# Sequence Variation in a Minibinder Against a Bacteroidota Peptidylprolyl Isomerase

The target is a peptidylprolyl isomerase from Bacteroidota.

Target sequence: MKVEKNKLVSIAYKISEDEPNGEILVEITEDEPEEILYDDDMENLVFYSRLKGLSAGESFSFVLEPEDAFGEYDEDEIVESDLNEFADMTNVNAKDLTEDMYFTYNNDEGETDYFRVKSINHLENKIKLDFNHPYAGKKIKVEGKIIDVKEPEDK

Starting binder sequence: QPFPFFGSLYQVFKQHARKLLAYAEDQSKLSPEFREAMQELQDFLDDREEDDLEELLELISKLQQVAKREGANDVVRRSR

This is the structural model for those sequences.
């Protein structure tokens, strides 16, 4: 049975930065594989399209450019705000704010999203907030295995 | 789609949390508050099947704040 439209596919994989000694970014192990319905949306994503035609027990390895992975890094996603107003709004003391703190918010679609504190300027009372995906701009290496391919139970 | 589906934002931050805990565990500066923040994050990761990004980020931020107050800023930088 092969990975194709209307199949339930269980996969295990590791995503790392495609560079010497690249860090692991995502890891889905064989004992807790990810199950997906392979549908038209999956065929349109470069990652999942590379799995088409594979069978259970087959391995895969490929590299994705940022545009096919987590997206390009976008400098326009960095927003500058008044530090004291931000601290007051989030109920965090301004002196306790640090780079790489994460905050959640509800986006225009009602979904929980996040941003990161990129930098703080205490002298000018300014803070920069980064709304990019955590892995935006990264070229990635994907290494994994098809664990199972089966028919959906409910049609 | 602006984000790929093969790594949800929740899975991304779970991996971040695992890195944070691993690096924090290597540090010699472990106050009771630091250990409690580490334990809360570890308990969340061990016992959760639900995707609760808000709670995960709160626990990450709490540990990072304690690390900064105690001079363990490398924990914050390396957990990115």

All structures and binding changes described here are computed predictions, not laboratory measurements.

1. The first mutant, Leu57Tyr, replaces a leucine in binder helix 3 that rests against target Tyr102 and Tyr114. As modeled, it appears to impair binding relative to the parent sequence, here the starting binder. No reliable bound arrangement emerges, so a poor fit for the larger, hydroxyl-bearing ring is only an inference.

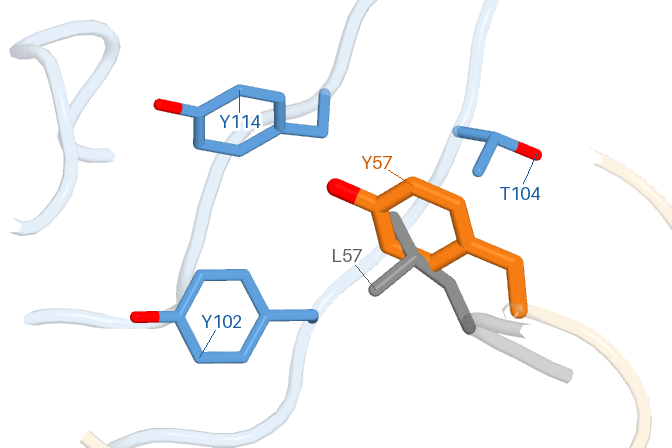
Leu57Tyr, with the old side chain in gray, the new one in orange, and target Tyr102, Thr104 and Tyr114 in blue. Each close-up shows one of several predicted models, with close polar atoms joined by dashes; the discussion ignores those that don't recur across predictions.

2. Gln15Met/Leu57Asp/Arg80Asn alters the same leucine, a helix 1 glutamine touching target Leu25, and the terminal arginine, which forms a salt bridge with target Asp100. Introduced into the parent sequence, it produces a predicted loss in binding. The binder cannot be placed with confidence. A carboxylate between two tyrosines could be costly, but the replacements are not separated.

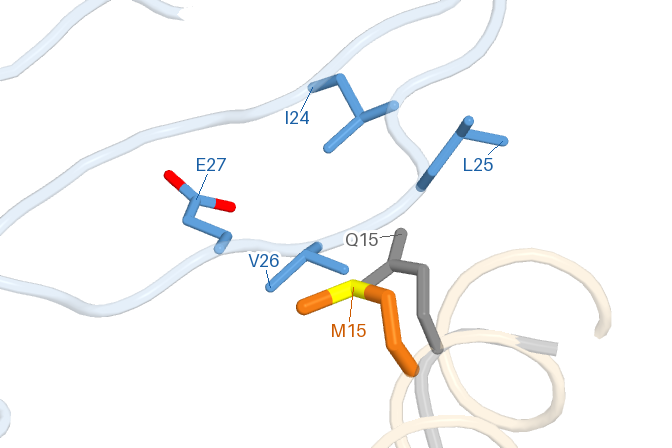
Gln15Met beside target Ile24, Leu25, Val26 and Glu27.

3. Leu57Phe/Ile60Gln changes two helix 3 residues that both contact target Tyr102. After these replacements, the binder is expected to show near parity in affinity with the parent sequence, which is retained. Binder Phe57 keeps both tyrosine contacts and adds target Phe103 and Thr104, while Gln60 only grazes target Asp100 and Tyr102. A ring at position 57 thus seems tolerable, although opposing effects may cancel.

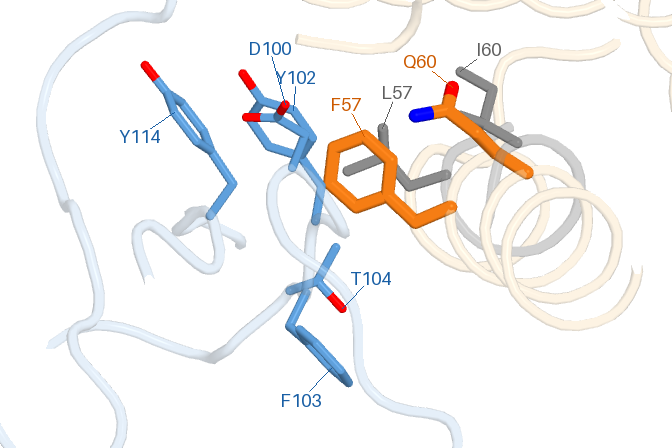
Leu57Phe/Ile60Gln with target Asp100, Tyr102, Phe103, Thr104 and Tyr114.

4. Phe5Pro lies in the binder's N-terminal loop, where the phenylalanine only brushes target Glu34 and Tyr48. In the model, it appears to enhance binding greatly, and this mutant becomes the parent sequence. The proline nestles against target Met42, Leu45 and Tyr48, and binder Gly7 gains a backbone hydrogen bond to target Tyr13. Proline restricts backbone rotation, so it probably holds the loop in a suitable shape while offering a compact nonpolar surface to this hydrophobic patch.

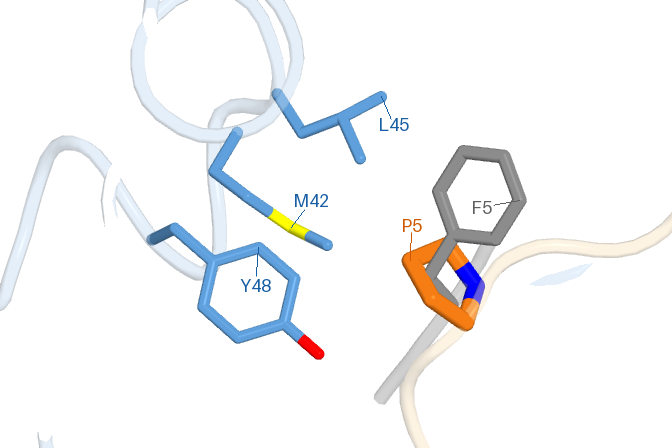
Phe5Pro with target Met42, Leu45 and Tyr48.

5. Val12Phe/Arg48Ser replaces a helix 1 valine lying against target Pro134 and Tyr135, and a loop arginine paired with target Glu32. In the parent sequence, the pair produces a large computed loss in binding. No dependable complex is obtained. Crowding by the ring and removal of the salt bridge are both plausible causes.

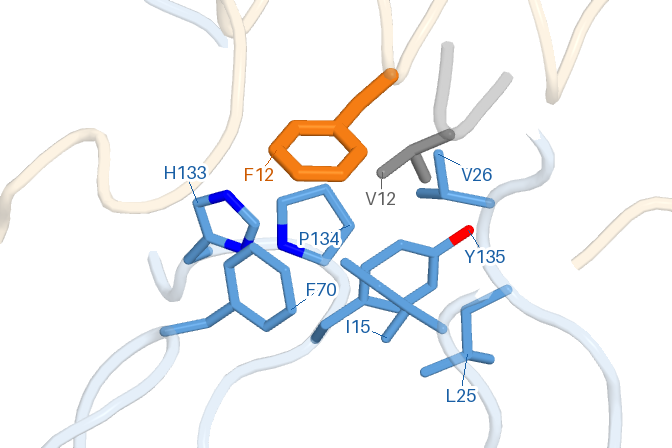
Val12Phe among target residues including Phe70, His133, Pro134 and Tyr135.

6. Lys62Arg affects a helix 3 position with no persistent target contact. After this replacement, predicted affinity is about level with that of the parent sequence, which stays in place. The arginine likewise finds no steady partner, although binder Leu53 now meets target Thr104. Conserving the charge away from the interface presumably changes little.

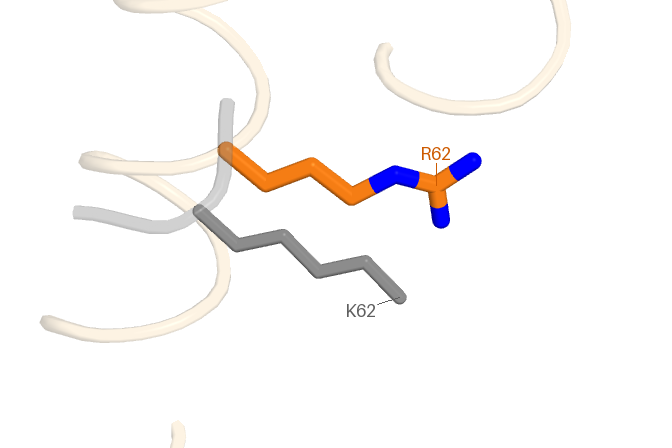
Lys62Arg, with no target residue near enough to be drawn.

7. Phe3Asp/Phe6Asp/Gln15Glu alters three contacts: binder Phe3 with target His133, binder Phe6 with target Phe47, Tyr48, Ala69 and Phe70, and binder Gln15 with target Ile24 and Leu25. The modeled combination appears to impair binding severely, and the binder's position becomes uncertain. Carboxylates are probably poor substitutes for rings on nonpolar surfaces, particularly against an already acidic target.

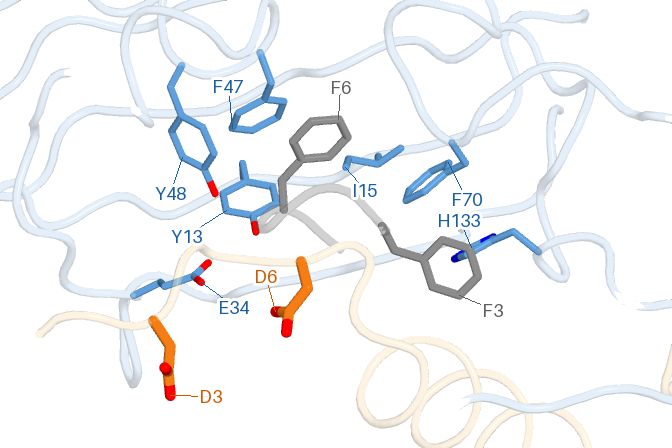
Phe3Asp/Phe6Asp with target residues including Phe47, Tyr48, Phe70 and His133.

8. Phe6Arg/Glu54Asp replaces the same loop phenylalanine in the target's aromatic cluster and shortens a helix 3 glutamate touching target Thr104. Introduced into the parent sequence, it produces a large predicted loss in binding, with no trustworthy bound geometry. Mutants carrying either charge at position 6 have now fared badly, suggesting a need for hydrophobicity, though neither isolates that position.

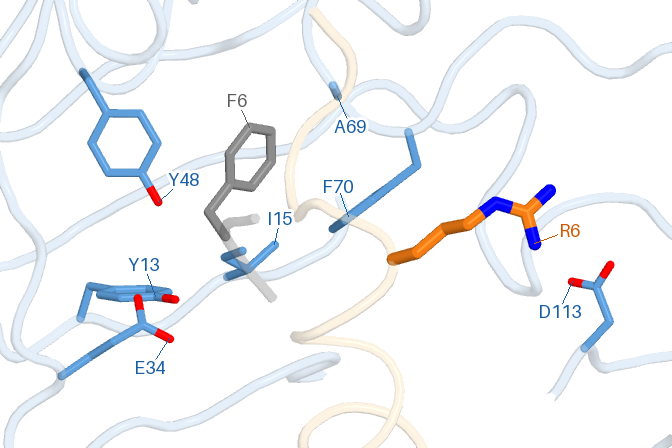
Phe6Arg, laid onto the earlier design's pose, with target residues including Ile15, Tyr48, Ala69 and Phe70.

9. Pro5Leu exchanges the loop proline seated against target Met42, Leu45 and Tyr48. Afterward, the binder is expected to show a large loss in affinity relative to the parent sequence. The leucine scarcely reaches target Tyr48, and binder Pro4, Phe6 and Gly7 lose their respective contacts with target Phe70, Ala69 and Tyr13. Since leucine is also nonpolar, this spreading disruption suggests that proline's value lies in shaping the loop.

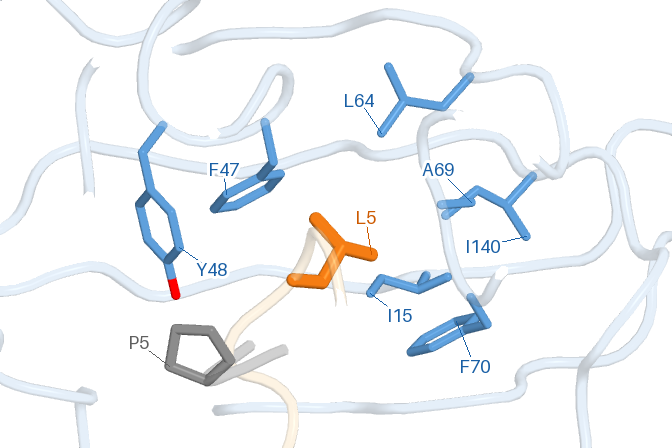
Pro5Leu, with the old binder laid onto the new pose, near target residues including Phe47, Tyr48 and Phe70.

10. Pro5Ile/Phe6Leu/Gln11Asn changes both loop residues that contact target Tyr48, plus a helix 1 glutamine touching target Ile28. When modeled, it appears to impair binding greatly. The binder shifts: its Ile5 takes over contacts with target Phe47 and Tyr48, its Leu6 meets target Ile15 and Phe70, and its Asn11 has no stable partner. Aliphatic side chains apparently do not reproduce the fit of proline followed by phenylalanine.

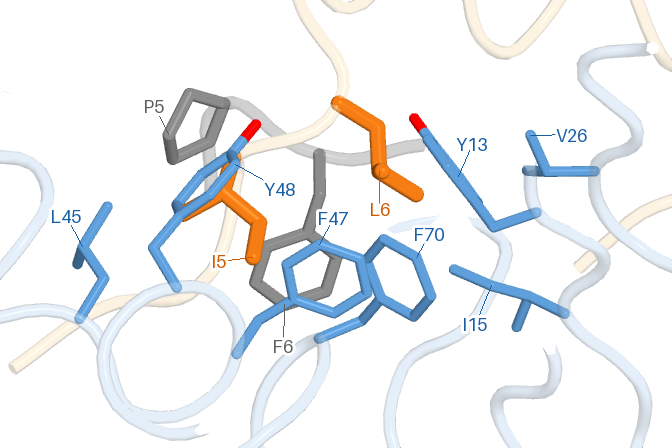
Pro5Ile/Phe6Leu with target residues including Ile15, Phe47, Tyr48 and Phe70.

11. Gly7Asp/Lys68Arg/Arg80Asp replaces the loop glycine bonded to target Tyr13, a helix 3 lysine touching target Thr98, and the arginine paired with target Asp100. Placed in the parent sequence, these produce a large computed loss in binding. The new contacts cannot be assigned reliably. Binder Asp80 may repel target Asp100, and an aspartate may also fit poorly at position 7.

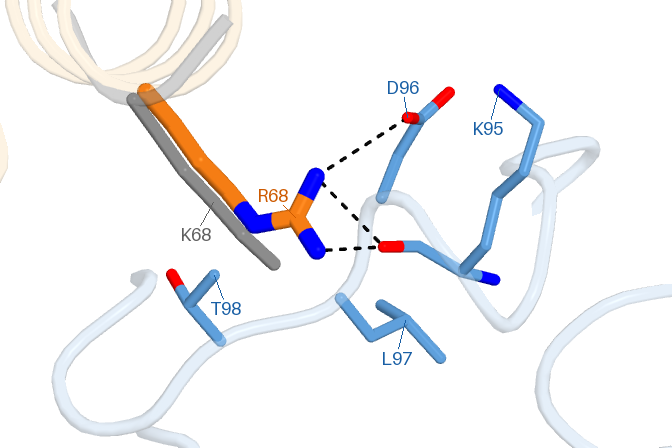
Lys68Arg beside target Lys95, Asp96, Leu97 and Thr98.

12. Gln64Tyr alters a helix 3 glutamine in marginal contact with target Asp100 and Tyr102. After the replacement, the binder shows approximate parity in predicted affinity with the parent sequence, and the mutant is not adopted. The tyrosine lies more fully against both residues, illustrating that added contact need not bring a benefit.

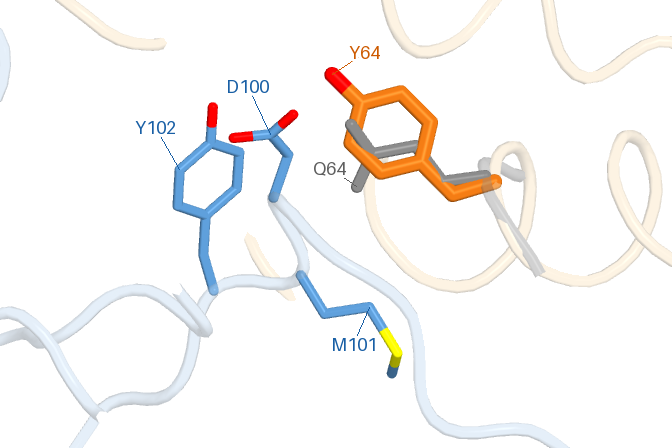
Gln64Tyr with target Asp100, Met101 and Tyr102.

13. Phe3Leu/Gln15Trp changes the loop residue touching target His133 and the helix 1 residue over target Ile24 and Leu25. As modeled, the pair appears to impair binding severely, leaving no credible placement of the binder. Tryptophan may be too bulky here, or the ring at position 3 may matter.

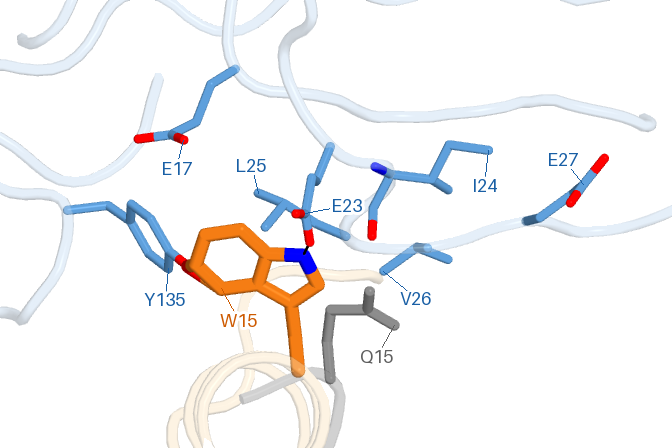
Gln15Trp with target residues including Ile24, Leu25, Val26 and Glu27.

14. Phe3Lys/Gly7Gln/Leu9Ile replaces the loop residues contacting target His133 and Tyr13, and a helix 1 leucine against target Tyr114 and Pro134. Introduced into the parent sequence, it produces a predicted loss in binding. Binder Lys3 has no lasting contact, Gln7 meets target Val26 but lacks the Tyr13 bond, and Ile9 adds target His133. Binder Pro5 also loses target Met42 and Tyr48, so a disturbed loop is a likely explanation.

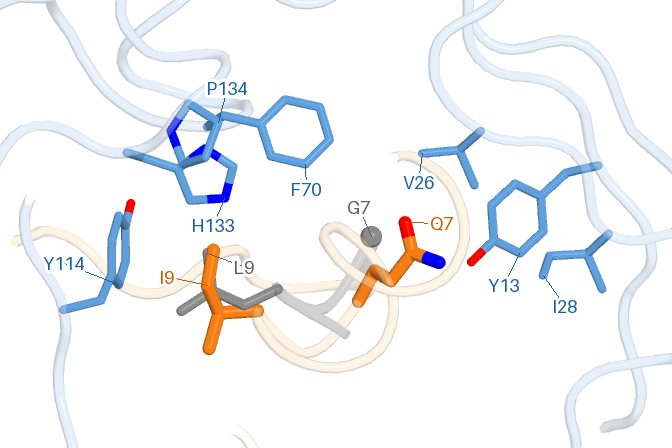
Gly7Gln/Leu9Ile with target residues including Tyr13, Val26, Tyr114, His133 and Pro134.

15. Leu9Met/Gln65Met changes that same leucine and a helix 3 glutamine that lightly touches target Val92, Asp96 and Met101. After both replacements, the binder is expected to lose affinity relative to the parent sequence. Binder Met9 keeps the leucine's partners and adds target His133, while Met65 settles against target Val92 and Met101. These contacts do not explain the loss.

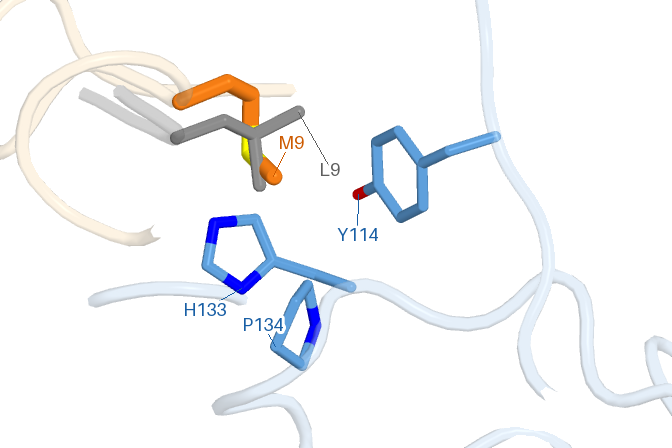
Leu9Met with target Tyr114, His133 and Pro134.

16. Gly7Ala/Gln15Phe replaces the glycine bonded to target Tyr13 and the glutamine over target Ile24 and Leu25. The modeled pair appears to enhance binding, and both replacements enter the parent sequence. Binder Ala7 keeps the backbone bond and adds target Val26 and Phe70, while Phe15 spans the target's Ile24 to Glu27. The backbone bond to target Tyr48 passes from binder Phe6 to Pro5. Binder Lys14 gains a salt bridge to target Glu32, as Lys19 loses one to target Glu23. A methyl group may fill a small gap and a flat ring may cover the strand well, but neither can be credited alone.

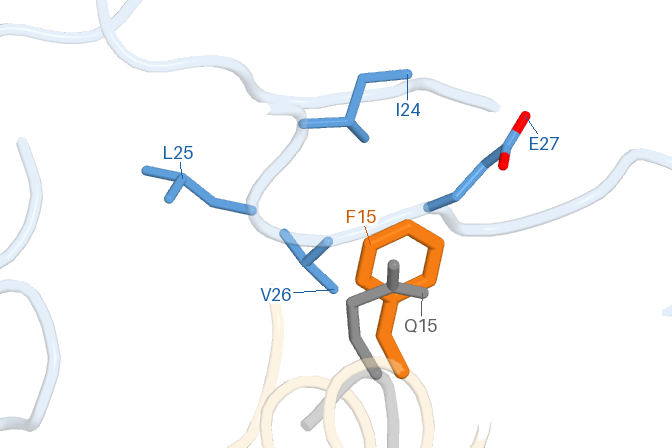
Gln15Phe beside target Ile24, Leu25, Val26 and Glu27.

17. Leu53Val/Gln64Asp/Lys68Tyr lies in helix 3, where the leucine skims target Thr104 and Thr112, and the glutamine and lysine hydrogen-bond to the backbones of target Asp100 and Glu99, respectively. In the parent sequence, it produces a large computed loss in binding. Both bonds disappear: binder Tyr68 rests on target Thr98, and binder Val53 and Asp64 make only faint contacts. Aspartate lacks glutamine's hydrogen-bond donor and is probably ill suited to this acidic surface.

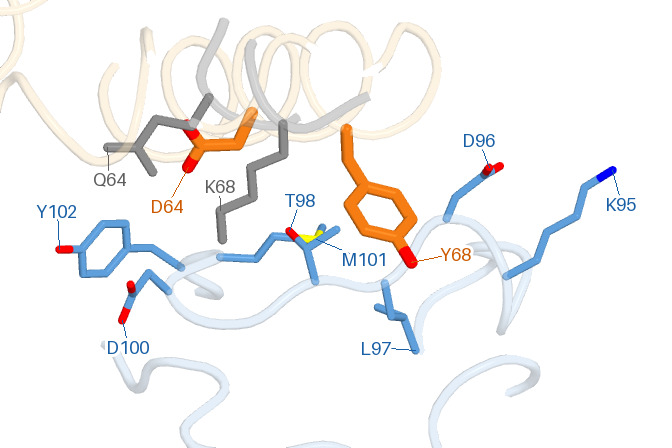
Gln64Asp/Lys68Tyr with target residues including Asp96, Thr98, Asp100 and Met101.

18. Gln27Glu/Glu58Gln/Lys68Val changes a loop residue and a helix 3 residue, neither in steady contact with the target, and the lysine bonded to target Glu99. After these replacements, the binder shows a large predicted gain in affinity over the parent sequence, and all three are carried forward. Binder Val68 fits against target Asp96, Leu97 and Met101, Gln58 just reaches target Thr104, and Glu27 remains unengaged. Binder His16 gains target Tyr102, and binder Glu54 moves from target Thr104 to a hydrogen bond with Thr112, while binder Leu9 and Lys19 lose contacts. Compact nonpolar packing by valine is a plausible contributor, though it is not tested alone.

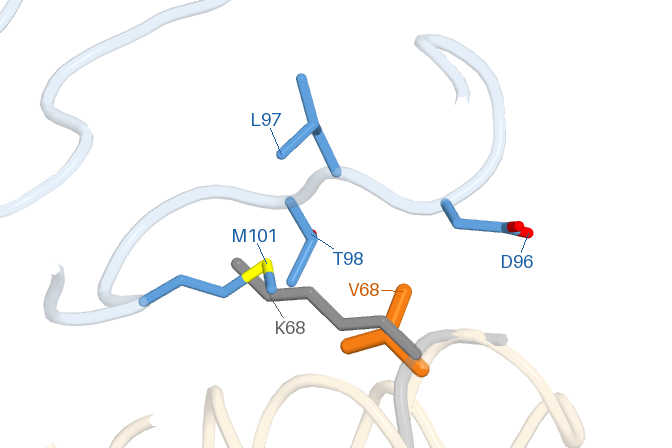
Lys68Val, with the old binder laid onto the new pose, beside target Asp96, Leu97, Thr98 and Met101.

19. Phe15Met/Gln64His/Arg80Ala replaces the ring covering target Ile24 to Glu27, the glutamine now bonded to the backbones of target Asp100 and Tyr102, and the arginine touching target Asp100. In the model, it appears to impair binding greatly, and the parent sequence stands. Binder Met15 misses target Ile24, His64 keeps only the Asp100 bond of the two, and Ala80 has no steady contact. These losses may add up, together with those of binder Glu54 at target Thr112 and binder Val68 at target Asp96.

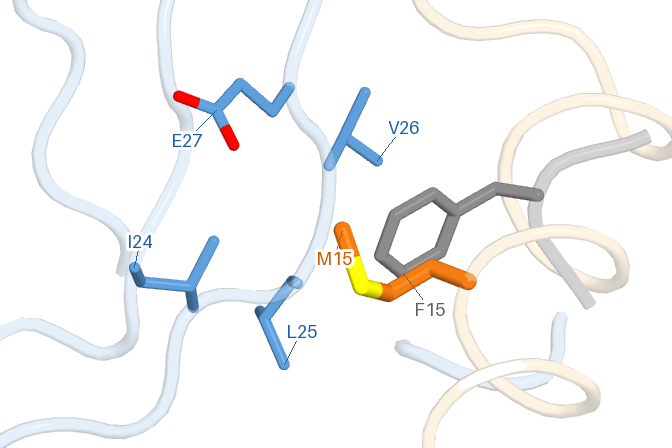
Phe15Met beside target Ile24, Leu25, Val26 and Glu27.

The best design overall is mutant 18, which carries Phe5Pro/Gly7Ala/Gln15Phe/Gln27Glu/Glu58Gln/Lys68Val. Its interface is modeled with confidence, and it is predicted to bind far better than the starting binder.

Final binder sequence: QPFPPFASLYQVFKFHARKLLAYAEDESKLSPEFREAMQELQDFLDDREEDDLEELLQLISKLQQVAVREGANDVVRRSR

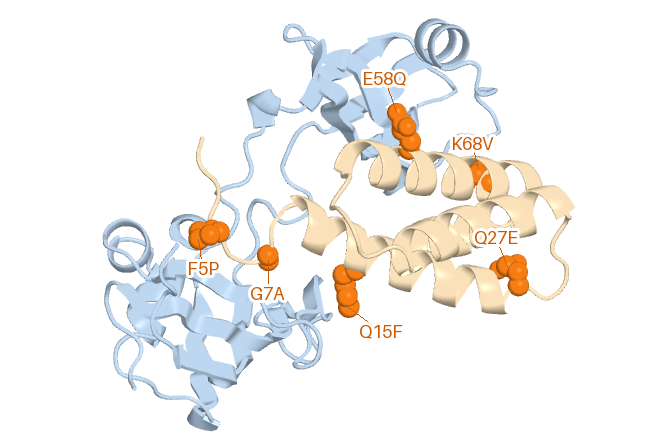
The whole final complex, with the target in pale blue, the binder in pale orange, and side chains that differ from the start as orange spheres.

Against this target, the predictions favor a closely fitted N-terminal loop. Binder Pro5, the only improvement isolated by a single replacement, meets target Met42, Leu45 and Tyr48. Binder Phe6 occupies the aromatic cluster of target Phe47, Tyr48 and Phe70, and a small residue at position 7 preserves the backbone bond to target Tyr13. In helix 1, the favored pattern is leucine at position 9 against target Tyr114, valine at 12 and phenylalanine at 13 around target Pro134, and phenylalanine at 15 across target Ile24 to Glu27.

In helix 3, the predictions favor a nonpolar residue at position 57 beside target Tyr114, neutral hydrogen-bonding side chains at 61 and 64 facing the backbone of target Asp100 to Tyr102, and a compact valine at 68 against target Leu97 and Met101. Basic residues complement the acidic rim, with binder Lys14 and Arg48 at target Glu32, and binder Arg77 and Arg80 near target Asp100.

The predictions disfavor the tested alternatives to binder Pro5, as well as tyrosine at position 57. On the less direct evidence of combined replacements, they also disfavor removing the rings of binder Phe3 and Phe6, placing larger polar residues at 7, enlarging Val12, and introducing acidic side chains at 6, 15, 57, 64 or 80.